The target is a bacterial protein of the DUF3052 family. Its site consists of several strands and the loops and helices around them, where lysines and arginines lie among nonpolar side chains and exposed backbone.

Target sequence: MTPLFTKLNLGEATRALVLDAPPSFEPEIDALLAARPALKLRRRVPSSPKLDFALAFVTTLAQVEQAAPALVAAGIGDMVLWFAYPKSTSKRYRCEFNRDTGWAALGALGALGFEPVRMVAIDEDWSALRFRRADQIGQMKRDPKRALSATGRAKAGAGRGSSDLTS

The starting design is a helical minibinder of 82 residues: DEEYLVDLFFDYLFENYGDDAIEILDEAFGGENAYELQLIFYDFMRRHFGLGEESAAFEIFERMYDRLYERYRRLLEERLSQ

Computed backbone of the complex, before any changes:
């Protein structure tokens, strides 16, 4: 296991996907495969549900809209799902969206929807946002209007205390 | 100093969120949903230190994670001893 993939919660995953990795990320994949030779790592979304980990690199809304349904359909259980996207400070990549504006497609996926649960830095150019099925998230102290999914909005509303989380 | 920053952040968290702060911390450290805590940490860094770049704040959060967890554990112990 490498430090980066420890941070990305690879854990005990056995069937991983890394989608559209930039050339600068290929050394990390090489290091991972050397450390975990039994890991089945793919570069294309499988046609049947089998993934327990997915990391997709995206720069446009169209890429999110195309990848999100395919990745969710290919996942099993509480698949660890990350989208990596360019930092606003990246000199090499432009991002069509930002952390707040890119993820509407995740909220409508299937009956359950997905909500963000963690953000990490990958490197100088890329941030990553982890998504989980809304029914697998315990509490969300989040403005219901900022939730992506119906389940997430209901959880955010039910858990509201004396003050709102501000932006 | 990292200890000072952690204490200042916890003060900020409780001043602004009261009892909701406990639930936010519980989700971050026990529930695998740190996103609210990370956004509050970014808001804290922006307001107290003028740090306007969010990925920098999240990187600081990542470096501070173990210290934040230790502070959270102390808070739980104090509440159980009441």

All complexes described here are computed models, and every outcome is a prediction drawn from them rather than a measurement. Each new design is made from, and compared with, the best so far, called the working design.

The first swap, E62K, reverses a charge in binder helix 4. The glutamate forms a salt bridge with target K7, touches V120 and hydrogen-bonds to the A121 backbone. Assuming the binder acquires this swap, the complex is predicted to be far less stable. No reliable pose emerges, but repulsion between the new lysine and target K7 is a plausible cause.

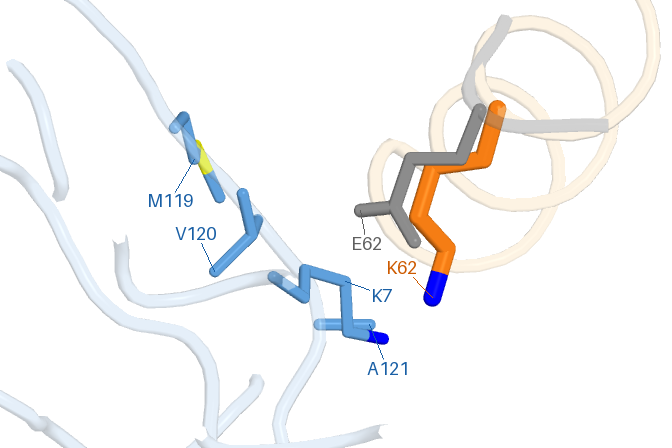
E62K laid onto the earlier pose, with the old side chain gray, the new one orange and target K7, M119, V120 and A121 blue. In every panel, a dashed line is a polar contact in that particular model; the discussion ignores those that don't recur across predictions.

Q38L replaces a helix 3 glutamine that rests against target R118 and hydrogen-bonds to the M119 backbone. The predicted outcome for engagement of the target is a large loss. The binder cannot be placed with confidence. Leucine has no side-chain amide, so it probably leaves that backbone group without a partner.

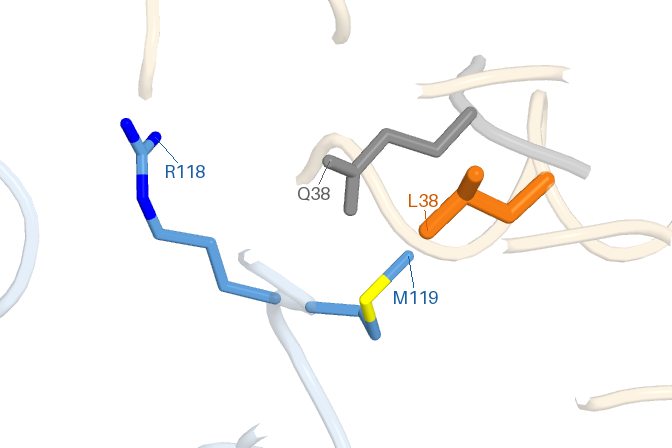
Q38L beside target R118 and M119.

Y17M+E27Y alters a helix 1 tyrosine touching target L165 and a helix 2 glutamate that lies against target G138 and Q139, bonding to the latter's backbone. The pair is predicted to disfavor binding. The methionine still reaches L165, and the new tyrosine lies along target Q139, M140 and K141. However, the Q139 backbone loses its hydrogen bonds from binder positions 27 and 33, which the added packing may not repay.

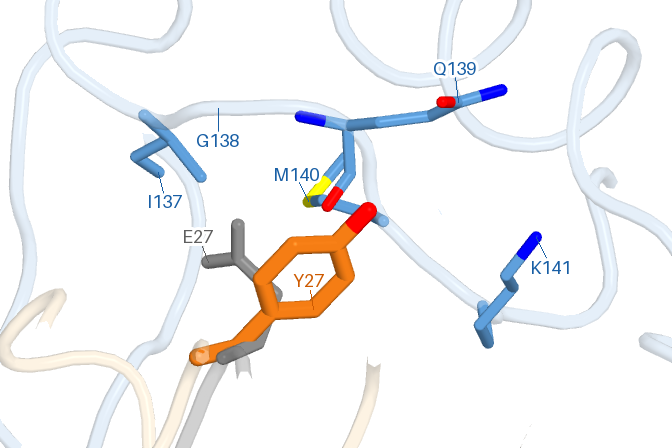
E27Y along target residues I137 to K141.

E36Y+I40M changes two helix 3 residues that touch target L165; the glutamate also meets target K141 and pairs with R142. With these swaps, the complex is expected to be much less stable. Neither new side chain keeps a lasting contact, the binder shifts, and its D20 and E23 lose their salt bridges to target K141. Removing an acid from this basic patch may be responsible, although the swaps are not tested separately.

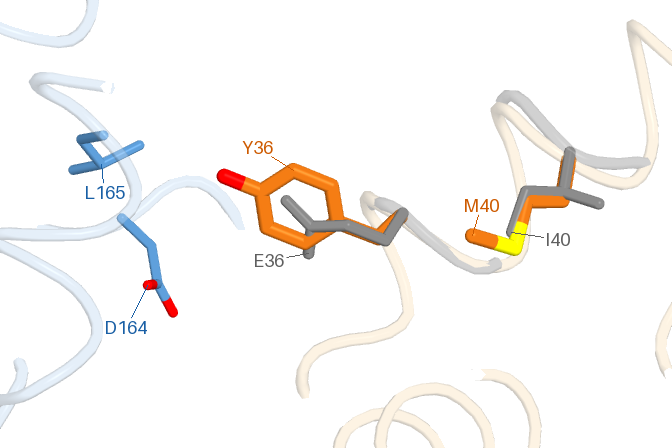
E36Y+I40M near target D164 and L165, with the old binder laid onto the new pose.

E36D+L39Q shortens that same glutamate and puts an amide in place of a helix 3 leucine that only grazes target R99. The computed outcome is essentially no change in engagement. Binder D36 keeps the bridge to target R142 and gains a hydrogen bond to the K141 backbone, while binder Q39 stays marginal. A shorter acid appears sufficient here, but neither swap is carried forward from this design.

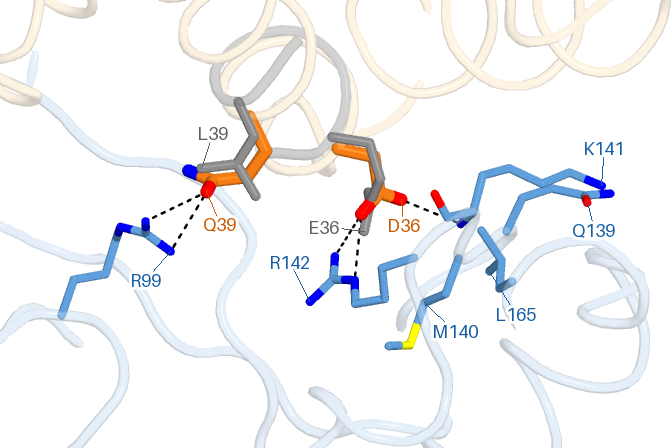
E36D+L39Q with target R99, K141, R142 and L165.

E36A+E54K removes the acid paired with target R142 and reverses the charge of a helix 4 glutamate paired with target R99. Together they strongly disfavor binding in the model. No dependable pose is found. Giving up two salt bridges and setting a lysine near an arginine could each contribute.

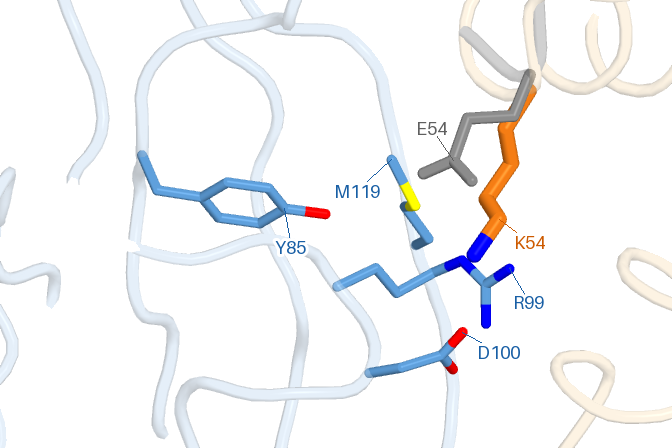
E54K laid onto the earlier pose, near target Y85, R99, D100 and M119.

Q38Y+S55K replaces the glutamine bonded to the target M119 backbone and a helix 4 serine lying against target K87. If the binder takes both, the modeled complex is far less stable. Its geometry is uncertain. Like leucine, tyrosine may be unable to stand in for the amide at position 38, and the new lysine may repel target K87.

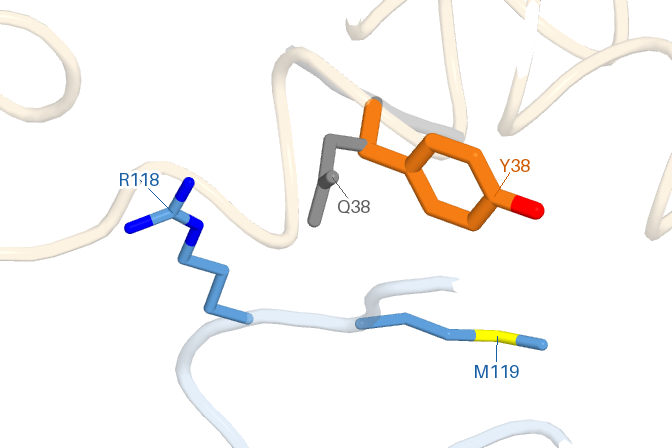
Q38Y laid onto the earlier pose, beside target R118 and M119.

E27K+R46M changes the glutamate beside target G138 and Q139, along with a helix 3 arginine that has no persistent target contact. The predicted result for engagement is a large loss. Without a trustworthy pose, the cause is unclear, though a lysine may be unwelcome beside a target loop that carries K141.

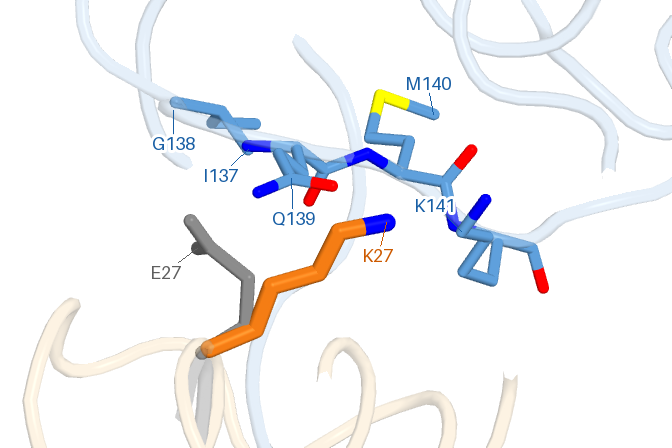
E27K laid onto the earlier pose, along target I137 to K141.

N33H lies in the loop before binder helix 3, where asparagine touches target V117 and I137 and hydrogen-bonds to the Q139 backbone. This swap is predicted to disfavor binding strongly. Histidine keeps the packing but loses the bond. Binder E27 moves its hydrogen bonding to the backbone of target M140 and K141, and binder G31 lets go of target R132. The bulkier ring seems to upset a closely fitted polar network.

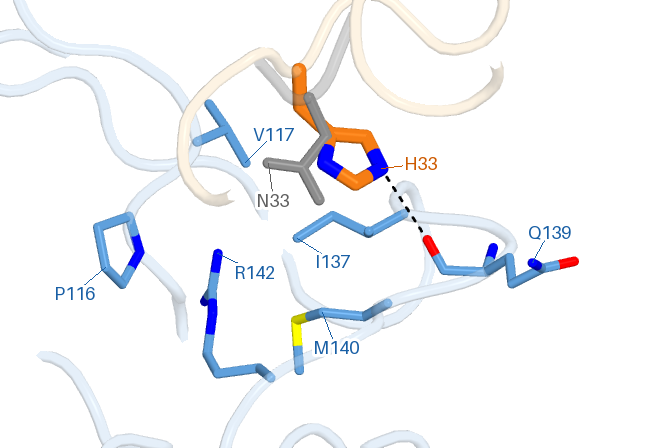
N33H among target V117, I137, Q139 and M140.

E27S+E32Y replaces two acids, one bonded to the target Q139 backbone and the other, in the binder loop, paired with target R130. With both swaps, the complex is expected to be much less stable. Serine preserves the backbone bond, but tyrosine only brushes target V117 and R132, and binder G31 and N33 lose their hydrogen bonds. The missing salt bridge may help loosen this whole stretch.

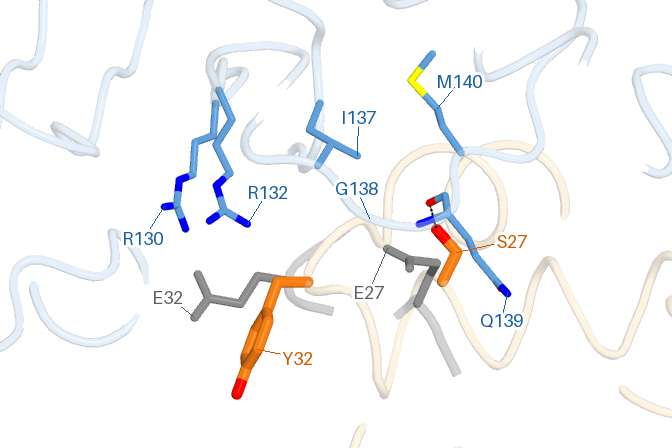
E27S+E32Y with target R130, R132, G138 and Q139.

E36Y+F58Y exchanges the acid facing target R142 and adds a hydroxyl to a helix 4 phenylalanine resting on target R99 and M119. The computed outcome for engagement is a loss. Binder Y36 touches R142 without a salt bridge, and binder Y58 retains only M119. The pose shifts, breaking hydrogen bonds made by binder E27 and G31. This again suggests, without isolating it, a need for negative charge at position 36.

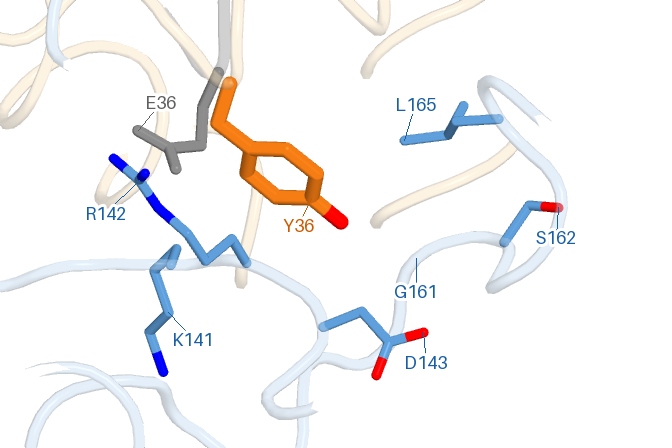
E36Y near target K141, R142, D143 and L165.

E62D shortens by one methylene the glutamate that contacts target K7, V120 and the A121 backbone. The swap favors binding in the model. Aspartate gives up V120 and A121, and binder N33 loses its bond to target Q139, but the carboxylate now bridges both target K7 and R118. The shorter chain probably positions its charge better between them. This becomes the working design.

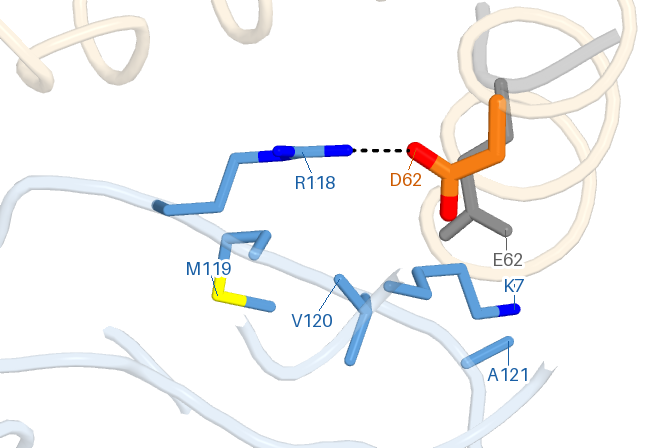
E62D with target K7, R118, V120 and A121.

E27N+Y35K changes the glutamate at the target Q139 backbone and a helix 3 tyrosine that hydrogen-bonds to target R99 and nestles against P116, V117, M119 and L129. Assuming the binder acquires both, the predicted complex is far less stable. Lysine keeps the backbone-to-backbone bond with target V117 but loses R99 and L129, while asparagine merely skims target K155. The binder shifts, and its D20 and E23 lose their bridges to target K141. A cation likely suits this nonpolar, arginine-flanked patch poorly, though either swap could contribute.

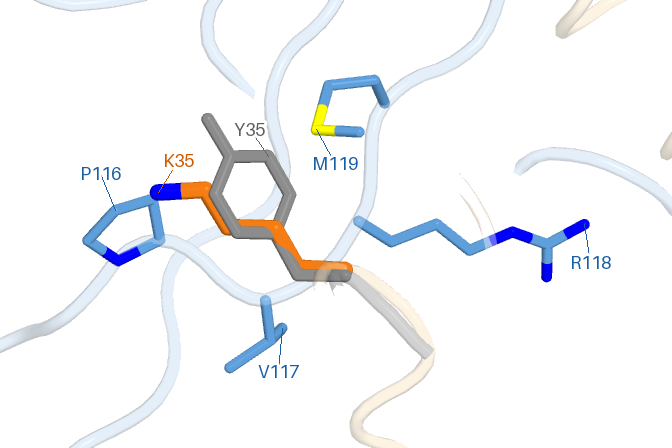
Y35K beside target P116 to M119, with the old binder laid onto the new pose.

E36D+F58W shortens an acid that now pairs with target R142 and R146, and enlarges a ring that now touches only target M119. The predicted outcome for engagement is an improvement. Binder D36 holds R142 and bonds to the target K141 backbone, the tryptophan spans target R99, M119 and V120, and binder N33 regains its bond to target Q139. Broader aromatic packing and the added hydrogen bonds may both help. Both swaps join E62D in the working design.

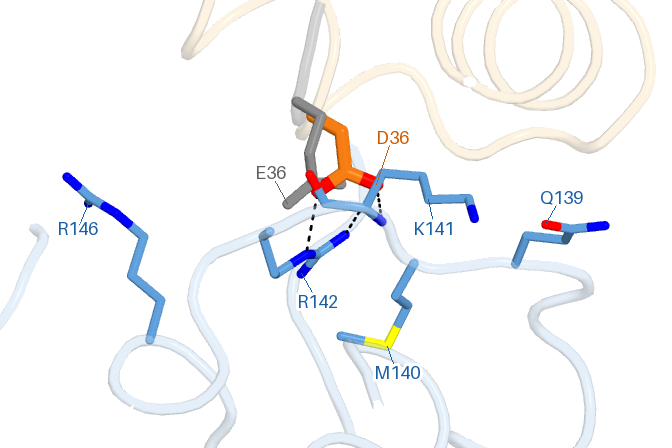
E36D with target K141, R142 and R146.

G31N+A34T enlarges two small residues at the end of helix 2 and the start of helix 3, whose backbones hydrogen-bond to target R132 and V117, respectively. The pair is predicted to favor binding. Both bonds survive, and each side chain adds another to the target backbone, asparagine at Q136 and threonine at V117. Binder S55 also gains a bond to target K87. Supplementing the existing bonds probably explains the gain, though the share of each swap is unknown. Both enter the working design.

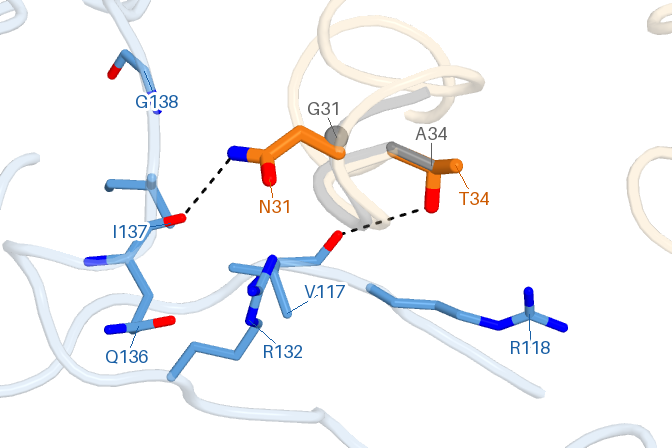
G31N+A34T with target V117, R132 and Q136.

W58Y+D62W replaces the tryptophan on target M119 and V120 and the aspartate that touches target K7 and pairs with R118. With these swaps, the complex is expected to be less stable. Binder Y58 bonds to target R99 but loses V120. Binder W62 lies against target K7, R118 and V120 and bonds to the M119 backbone. These contacts apparently do not make up for the lost salt bridge and the loss of the side-chain bond from binder T34 to target V117.

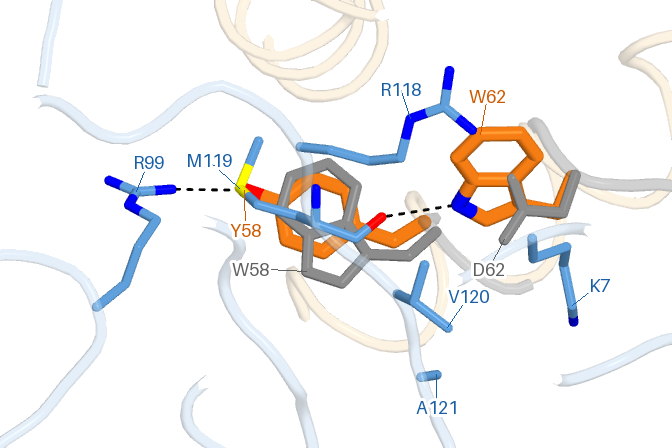
W58Y+D62W with target K7, R99, R118, M119 and V120.

The best design overall carries G31N+A34T+E36D+F58W+E62D. It is predicted to bind far better than the starting design, and its interface is modeled with confidence.

Final sequence: DEEYLVDLFFDYLFENYGDDAIEILDEAFGNENTYDLQLIFYDFMRRHFGLGEESAAWEIFDRMYDRLYERYRRLLEERLSQ

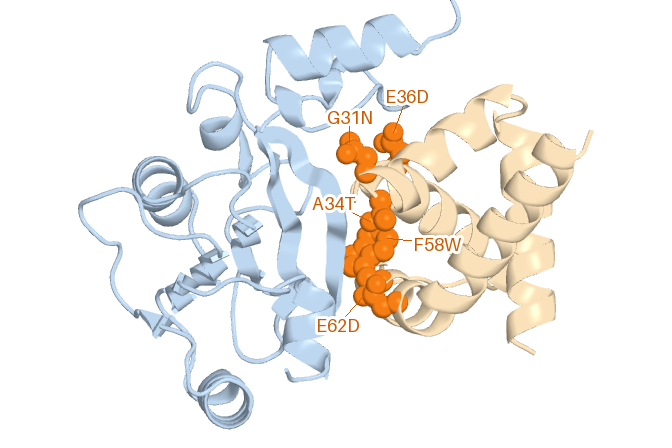
The final complex, with the target pale blue, the binder pale orange and side chains that differ from the start as orange spheres.

The predictions favor a binder that meets this target's basic residues with acids: binder D20 and E23 at target K141, E32 at R130, D36 at R142, E54 at R99 and D62 at R118. Reach matters as well as charge, with aspartate preferred to glutamate at position 62. Among these salt bridges, binder Y35 and W58 supply aromatic surface for the nonpolar patch around target V117, M119 and V120. Binder E27, N31, T34 and Q38 offer polar side chains to the target's backbone, and asparagine is preferred to histidine at binder position 33.

The predictions argue against lysine at binder position 62 and against losing the amide at 38. On the less direct evidence of paired swaps, they also discourage lysine at 27, 35, 54 or 55, and aromatic rings in place of the acids at 27, 32, 36 or 62, even where a ring touches more of the target.